Mutating a nanobody against a fungal ACB domain-containing protein

The target was an ACB domain-containing protein from Dikarya, with this sequence: MSSTDQKFEKARDIVNSLPKDGNDKPTTNEQLEFYGLYKQAIVGDVNTSRPGIMSFAERHKWDAWKAREGLSQEDAKTKYVEVSEELFIQSPWLNVLFLSSPLIASDSY

The starting nanobody, numbered sequentially rather than by an antibody scheme: EVQLVESGGGLVQPGGSLRLSCAASGFSLSDYPFGWFRQAPGQEREFVALIFDGGSIIDYSDSAKGRFTISRDNAKNTVYLQMNSLKPEDTGVYFCAAQNLKTGVDGGETLSYWGQGTQVTVSS

Modelled complex:
């Protein structure tokens, strides 16, 4: 498992532990960016048709994935890590969470 | 049980106004994306307005822009559509929809909830 893979998996786990509701959850745009990069990292380029307007949530998710078309799976992992680190710097709540986690002190996101 | 119930429809003259409500029950929809759609007799259901992320992302159809305003009140678990300057072509059944935006690593399926609709008739 590469160093990039290890960082990506750590970032994924931290992002998935973020609040799902309330004032501290990521914005919709942040959630969509993480989703698009994750799909590009795991699947690669979009391989489904764009959902119709009646499926407006899935349509926005697909558009976020499509926006990363052409990015290699490895580069998508790297970008996912970069975006997650930027989120943590911008959020005092997430900085506190990181400081309280035993995995943050040396290698964690 | 999750339910969406529309209300506020009725008969109104051209140029008039109506405010539609979409009340959710069964769970909190504070972070759910919401949309309003409408269907005229013999027509396909069409998009009217969307509201995401507590109101920071709002979109309207071309026909709704400048006349309709979507909003939400999370304390009442309700989404609104204020319709001004109504025209006969706005006549139809108006549906609200909520769709769970699941963006976690598992990419779980988006759940859709639809109301039964409320009739809006714009006529002299």
């Amino acid at each position: 498992m590469s160093s990039t893979d290890q960082k990506f998996e750590k970032a994924r786990d931290i992002v998935n532990s973020l609040p799902k509701d309330g004032n501290d959850k990521p914005t919709t745009n942040e959630q969509l960016e993480f989703y698009g990069l994750y799909k590009q990292a795991i699947v690669g380029d979009v391989n489904t048709s764009r959902p119709g307007i009646m499926s407006f949530a899935e349509r926005h998710k697909w558009d976020a994935w499509k926006a990363r078309e052409g990015l290699s799976q490895e580069d998508a992992k790297t970008k996912y890590v970069e975006v997650s680190e930027e989120l943590f710097i911008q959020s005092p709540w997430l900085n506190v969470l990181f400081l309280s986690s035993p995995l943050i002190a040396s290698d964690s996101y | 049980e999750v339910q969406l119930v529309e209300s506020g429809g009725g008969l109104v003259q051209p140029g008039g106004s109506l405010r539609l409500s979409c009340a959710a029950s069964g769970f909190s929809l504070s972070d759910y994306p919401f949309g309003w759609f409408r269907q005229a007799p013999g027509q396909e259901r069409e998009f009217v307005a969307l509201i995401f992320d507590g109101g920071s992302i709002i979109d309207y159809s071309d026909s709704a822009k400048g006349r309709f305003t979507i909003s939400r009140d999370n304390a009442k678990n309700t989404v609104y559509l204020q319709m001004n300057s109504l025209k006969p072509e706005d006549t139809g059944v108006y549906f609200c929809a909520a769709q769970n935006l699941k963006t976690g690593v598992d990419g779980g399926e988006t759940l859709s909830y639809w109301g039964q609709g409320t009739q809006v008739t714009v006529s002299s």

All structures and binding effects here are computed rather than measured, and may be mistaken.

The first mutant was G35Y/V105D. The binder's G35, in CDR1, only grazed the target's F56. V105, in CDR3, lay against target residues R12, N16 and Y38, and its backbone hydrogen-bonded to N16. The G35Y/V105D mutant was predicted to bind far less avidly than the parent, meaning the best design so far. No reliable model of the complex emerged. Tyrosine may have been too large for a glycine's space, or aspartate too polar for valine's role, but the effects could not be separated.

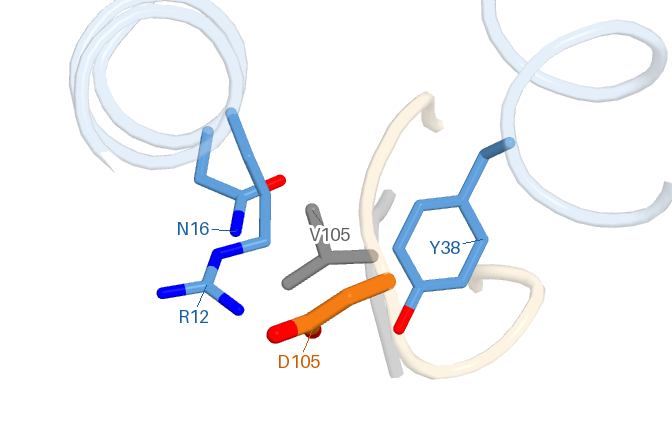
V105D beside target residues R12, N16 and Y38, with the old side chain gray, the new one orange and the target's residues blue. These views use one predicted model apiece and draw its polar contacts as dashes; the text goes by what most predictions agree on, which may be fewer bonds.

Q99E/V105G removed that same valine side chain and changed Q99, a CDR3 residue that hydrogen-bonded to the target's backbone at M54, F56 and A57. The binder bearing Q99E/V105G was expected to engage the target much less tightly than the parent did. Its position on the target was uncertain. Glutamate has glutamine's shape but, when charged, cannot donate a hydrogen bond from its side chain. That may have mattered, as may the loss of valine's packing.

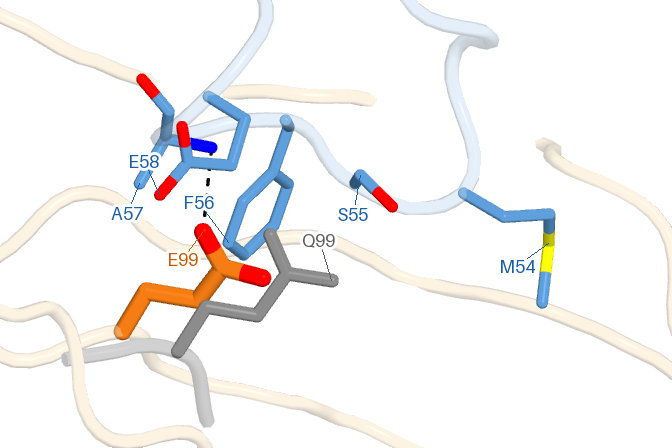
Q99E with the target stretch from M54 to E58.

L50M changed a CDR2 leucine that rested on the target's F56. As a result of L50M, predicted affinity decreased. The methionine's contacts could not be established. Both residues are hydrophobic, so the site may prefer leucine's branched shape to a longer, more flexible chain.

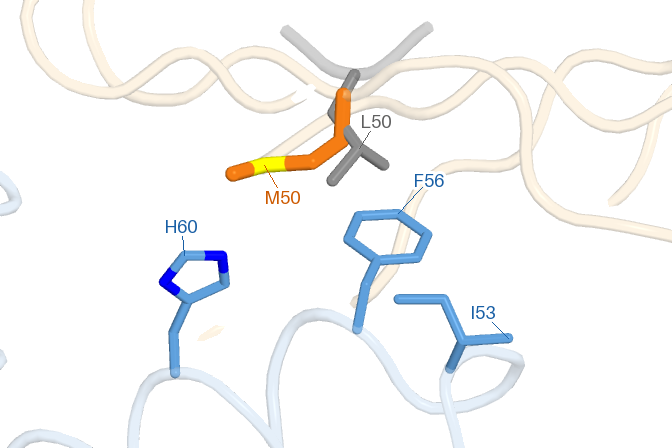
L50M near target residues I53, F56 and H60.

F52I/K102T altered both CDR2 and CDR3. The binder's F52 lay against the target's T28, F56 and H60, while the backbone of K102 hydrogen-bonded to the target's K61. In the prediction, F52I/K102T left complex formation about unaffected, and the parent was kept. I52 touched only H60, T102 brushed the target's Q31, and the neighboring T103 lost its packing against target residues Y35 and K61. A smaller hydrophobic residue seemed tolerable at 52, at least in this pairing.

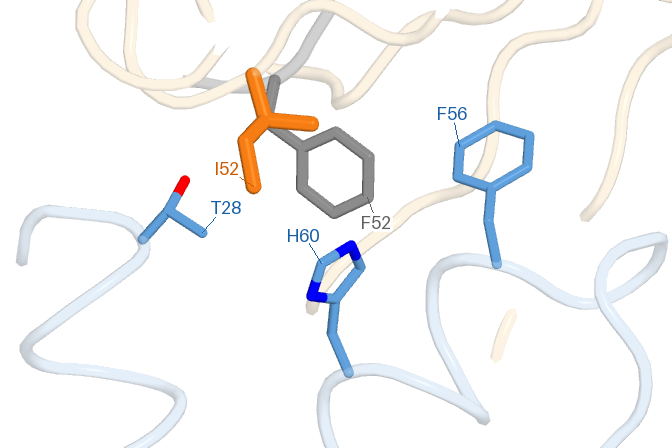
F52I beside target residues T28, F56 and H60.

Q99S/T103R replaced the backbone-bonding glutamine along with T103, which sat against the target's Q31, Y35 and K61. This mutant was predicted to bind much less avidly than the parent, and it gave no trustworthy pose. Serine was probably too short to reproduce glutamine's hydrogen bonds, though a bulky, positive arginine near K61 could also have contributed.

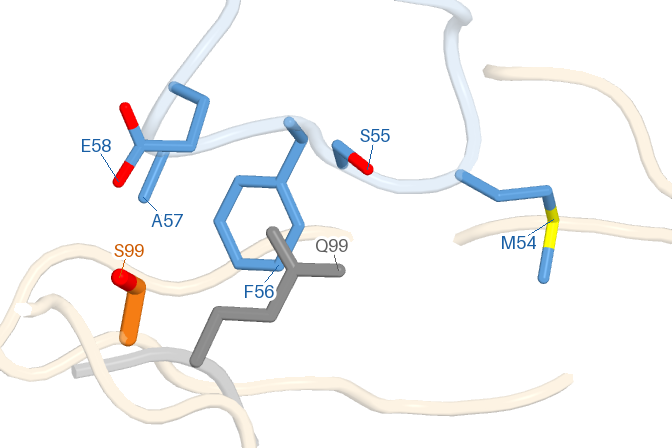
Q99S with target residues M54 through E58.

G54D/G104R gave side chains to two binder glycines. G54, in CDR2, had no steady target contact, and G104, in CDR3, just reached the target's N16. The binder bearing G54D/G104R was expected to engage the target more tightly than the parent did, and it became the new parent. D54 hydrogen-bonded to the backbone of the target's T28, whereas R104 found no lasting partner. Meanwhile T103 stopped packing against the target's K61, as did V105 against its R12. Aspartate is a good acceptor for backbone NH groups, which made the new bond a plausible cause, but neither mutation was tried alone.

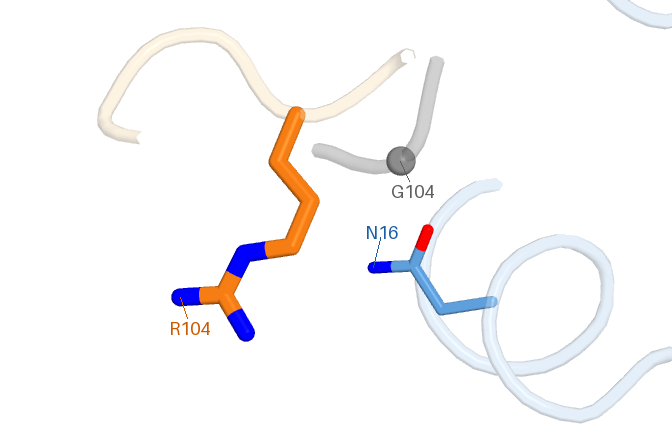
G104R near the target's N16.

G35I returned to the glycine that lightly touched the target's F56. As a result of G35I, computed affinity decreased sharply, with no dependable structure to inspect. Together with the earlier tyrosine mutant, this suggested that position 35 had little room for a large side chain.

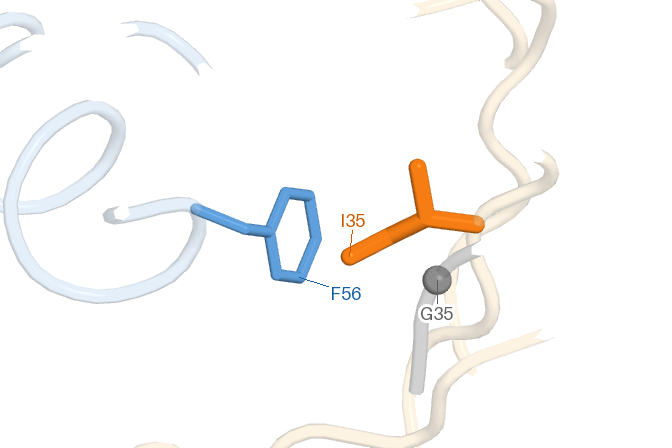
G35I next to the target's F56.

D54L/L101Q replaced the aspartate bonded to the target's T28 backbone and a CDR3 leucine nestled against the target's L32 and K61. According to the prediction, D54L/L101Q strongly disfavored complex formation. The new contacts were unresolved. Leucine cannot make aspartate's side-chain hydrogen bond, and glutamine is a poorer match for a nonpolar surface, so either change could have been responsible.

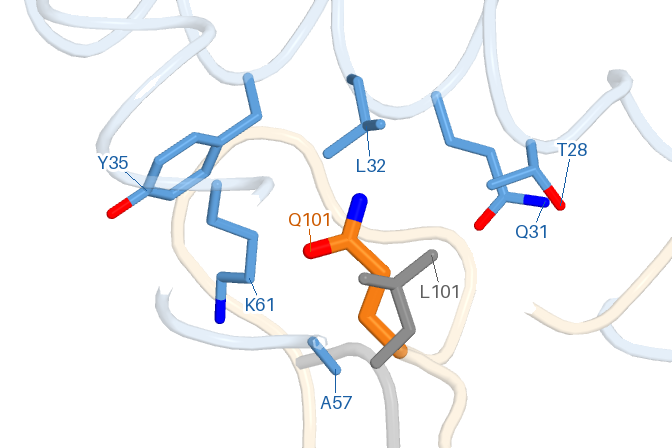
L101Q among target residues T28, Q31, L32, Y35, A57 and K61.

F52N/Q99W changed the phenylalanine, now resting on the target's T28 and H60, and the glutamine that held the backbone around the target's F56. The mutant was predicted to bind far less avidly than the parent and could not be placed with confidence. Tryptophan may have crowded glutamine's site, while the small, polar asparagine may have given up useful packing.

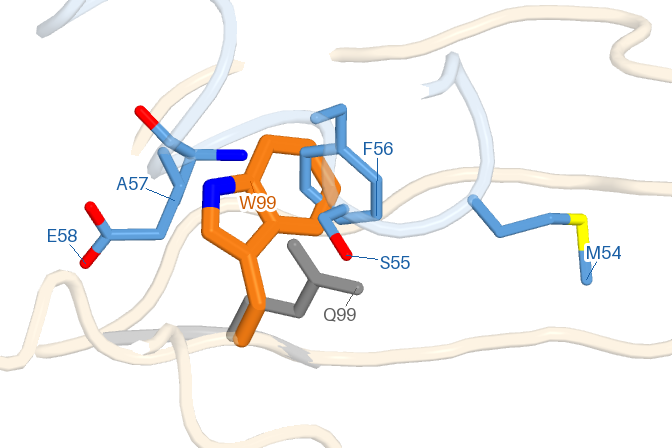
Q99W, with the mutant laid onto the parent's pose, beside target residues M54 through E58.

K102W changed the CDR3 lysine whose backbone hydrogen-bonded to the target's K61. The binder bearing K102W was modelled as engaging the target more tightly than the parent did, and the mutation was carried forward. W102 settled against a different group of target residues: V15, K20, P26, Q31 and F34. Its broad indole ring probably suited the nonpolar surfaces of valine, proline and phenylalanine, along with the carbon stems of lysine and glutamine. As a lone mutation, it could be credited with the gain.

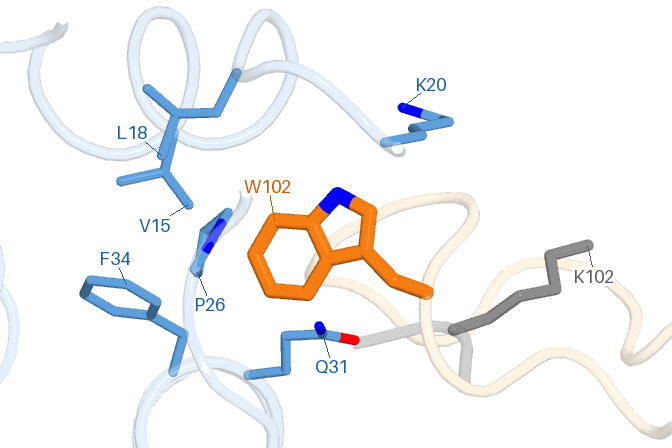
K102W, with the earlier binder laid onto the mutant's pose, among target residues V15, L18, K20, P26, Q31 and F34.

Q99E was then tried alone. In this parent, Q99 still hydrogen-bonded to the target's backbone at M54, F56 and A57, and lay against S55 and F56. As a result of Q99E, predicted affinity decreased steeply. No convincing pose was found. Because the side chain hardly changed in size, the likely cause was chemical: a lost hydrogen-bond donor, a negative charge partly shielded from water, or both.

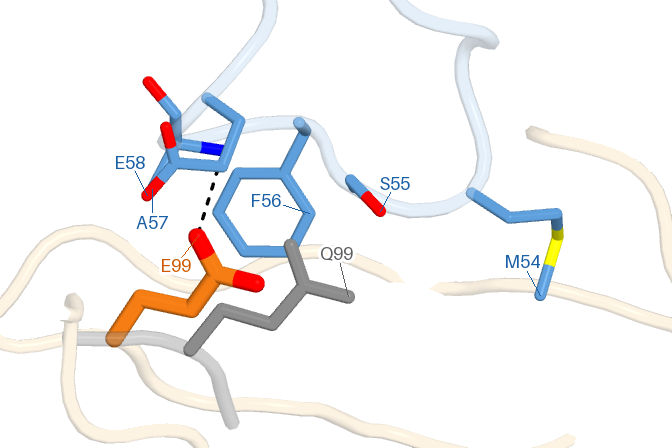
Q99E alongside target residues M54, S55, F56, A57 and E58.

F52Q put a polar amide in place of the ring that contacted the target's T28 and H60. F52Q was computed to disfavor complex formation strongly. Q52 still touched T28 and even hydrogen-bonded to H60, but the binder's D54 lost its backbone bond and packing with T28, and the binder's I57 also came away from that residue. Hydrophobic bulk at 52 may have helped seat the rest of CDR2, a role that a new hydrogen bond apparently did not replace.

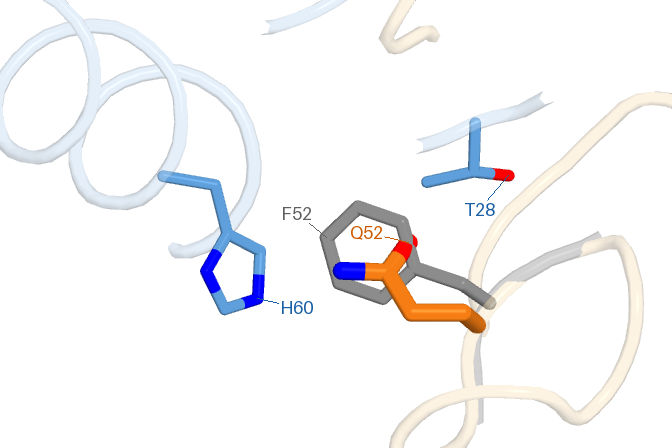
F52Q with target residues T28 and H60.

F34V/N100R changed two binder residues with only glancing contacts, F34 in CDR1 with the target's F56 and N100 in CDR3 with the target's A57. The F34V/N100R mutant was predicted to bind more avidly than the parent and took its place. V34 remained marginal to the interface, while R100 hydrogen-bonded to the backbone of the target's K20 and W102 gained a bond to the backbone of its P19. Some CDR2 packing was lost, that of L50 and I57 against the target's H60 and of D54 against its T28. Arginine's reach and donor groups may have suited this target loop, although a contribution from V34 could not be excluded.

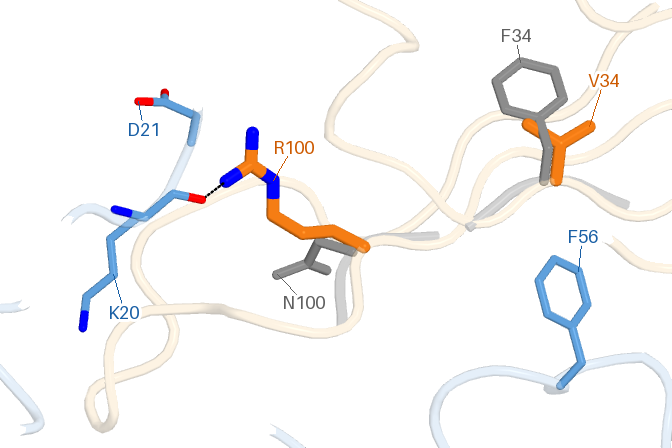
N100R and F34V with target residues K20, D21 and F56.

Q99E/T103R changed the glutamine, still bonded to the same stretch of target backbone, and T103, which by now only skimmed the target's K20. The binder bearing Q99E/T103R was expected to engage the target far less tightly than the parent did. E99 kept the backbone bonds to the target's F56 and A57 but not to M54, as would be expected if that bond needed glutamine's donor. R103 made no steady contact, and W102 lost its hold on the target's P19 and K20. Given the earlier single mutant, Q99E may have been enough to explain the drop.

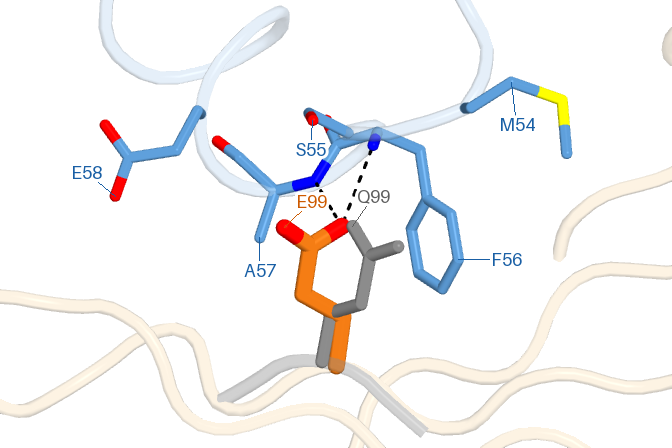
Q99E facing the target segment from M54 to E58.

F52Y/S56T added a hydroxyl to the ring lying against the target's T28 and H60, and a methyl to a CDR2 serine that faintly touched T28. With F52Y/S56T, predicted affinity roughly held, and the parent stayed. Y52 kept the ring's contacts, reached the target's N29 and hydrogen-bonded to H60, while T56 had no consistent partner. Among other shifts, the backbone of the binder's G108 gained a bond to the target's K61, but the binder's D31 lost a salt bridge to the target's K25 and D54 lost its bond to the T28 backbone. Keeping the ring probably preserved the packing, with gains and losses about cancelling.

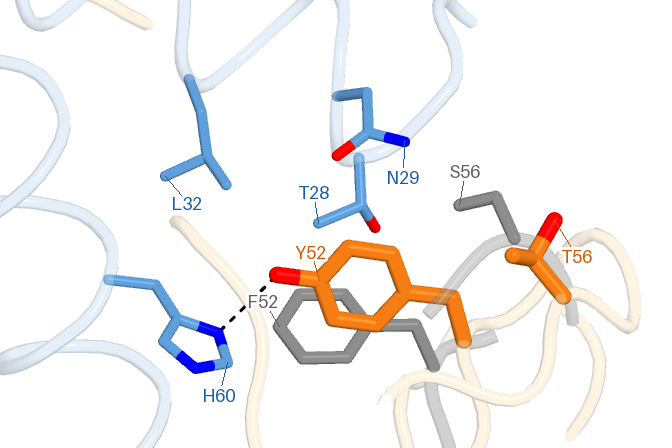
F52Y and S56T near target residues T28, N29, L32 and H60.

L50Q swapped the leucine on the target's F56 for a polar residue. L50Q was predicted to disfavor complex formation. Q50 still met F56, but the binder's F37 lost contact with the target's I53. New contacts from V105 to the target's N16 and from G108 to its K61 evidently did not compensate. As with methionine, a flexible chain seemed a poorer partner for the aromatic ring than leucine, and polarity may have added to the cost.

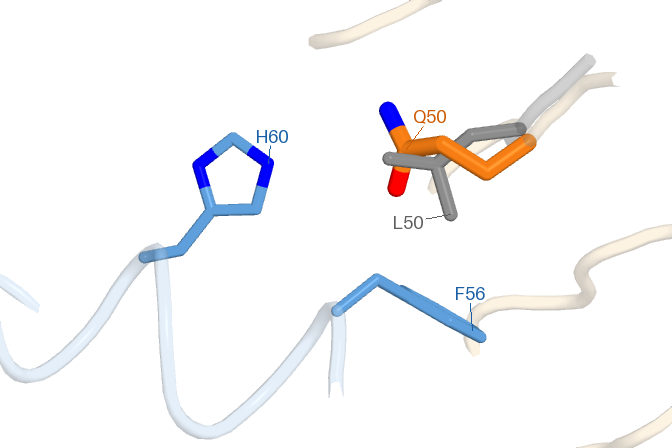
L50Q beside target residues F56 and H60.

P33D/D54N changed a CDR1 proline that leaned on the target's F56 and the aspartate that hydrogen-bonded to both the backbone and side chain of the target's T28. This mutant was expected to bind much less avidly than the parent. D33 stayed against F56 and bonded to the target's H60, but N54 merely brushed the target's N29. F52 left T28, and D31 lost contact with target residues D21 and G22, although A97 and T110 gained packing against the target's F56 and A57, respectively. Either the loosened hold on T28 or a charge beside F56 could have explained the result.

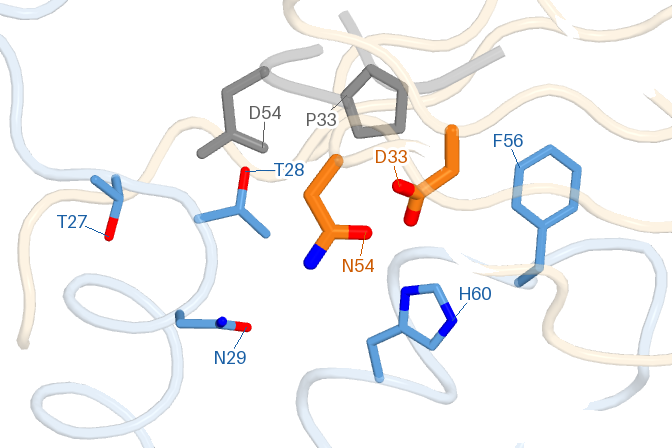
P33D and D54N with target residues T27, T28, N29, F56 and H60.

Q99E was also tried alone in this parent, where Q99 bonded to the target's backbone at M54, F56 and A57. The binder bearing Q99E was predicted to engage the target much less tightly than the parent did. E99 again kept the bonds to F56 and A57 and lacked the one to M54, and the binder's F37 slipped off the target's I53. This supported the inference that the site needed a neutral amide, able to donate as well as accept.

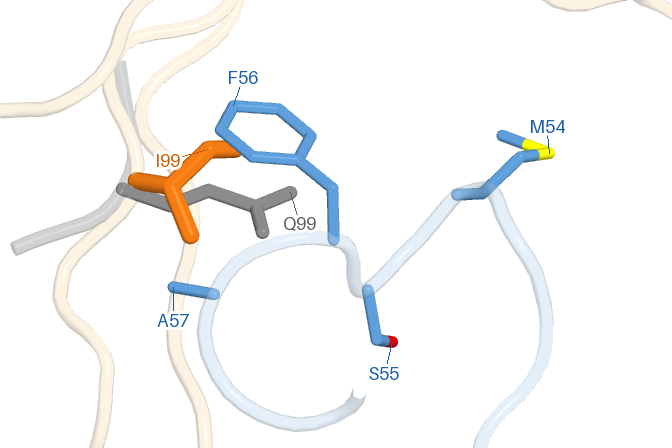
Q99I, with the mutant laid onto the parent's pose, beside target residues M54 through A57.



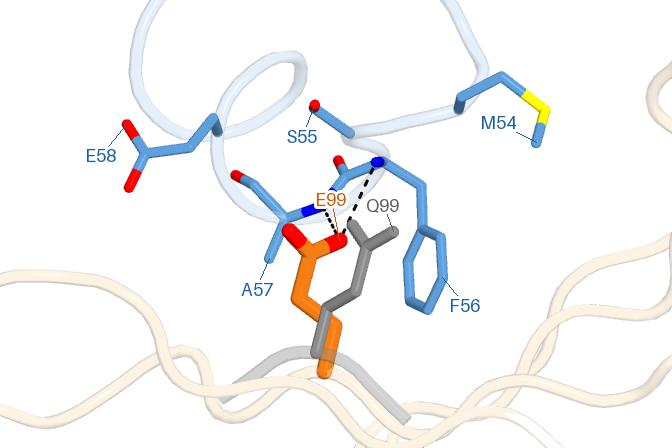
Q99E against target residues M54 through E58.

One other mutant had been compared with this same parent, after P33D/D54N and just before that Q99E. It was F52N/Q99I, which replaced the ring on the target's T28 and H60 along with the backbone-bonding glutamine. As a result of F52N/Q99I, computed affinity decreased greatly, and the binding geometry was left undetermined. Isoleucine's side chain cannot hydrogen-bond, and asparagine lacks hydrophobic bulk, so both mutations were plausible causes.

The best design overall carried F34V/G54D/N100R/K102W/G104R and was predicted to bind far better than the starting nanobody. Its sequence was: EVQLVESGGGLVQPGGSLRLSCAASGFSLSDYPVGWFRQAPGQEREFVALIFDDGSIIDYSDSAKGRFTISRDNAKNTVYLQMNSLKPEDTGVYFCAAQRLWTRVDGGETLSYWGQGTQVTVSS

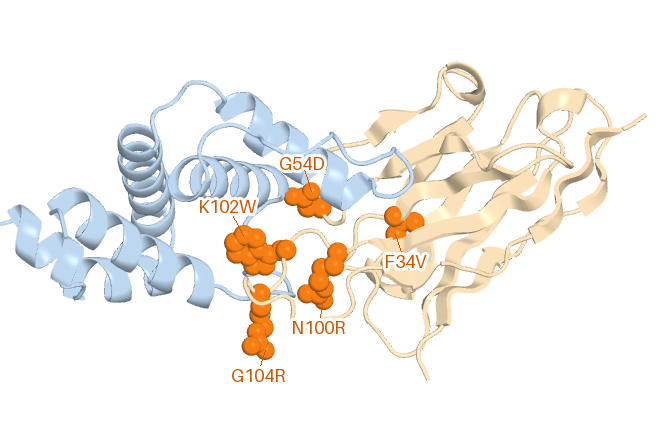
The whole complex, with the target pale blue, the binder pale orange and the side chains that differ from the start as orange spheres.

The predictions favored a binder that covered the target's hydrophobic I53, M54 and F56, using P33, L50 and the framework residues F37, R45, F47 and W114, while glutamine at binder position 99 hydrogen-bonded to the backbone there. Around the target's T28, they favored a sizeable hydrophobic or aromatic residue at 52, with aspartates at 53 and 54 and leucine at 101 in the best design. At the target loop from P19 to P26, they favored tryptophan at 102 and, less certainly, arginine at 100. They argued against bulk at binder position 35, methionine or glutamine at 50, a polar amide at 52, and every replacement tried for Q99, even the nearly identical glutamate.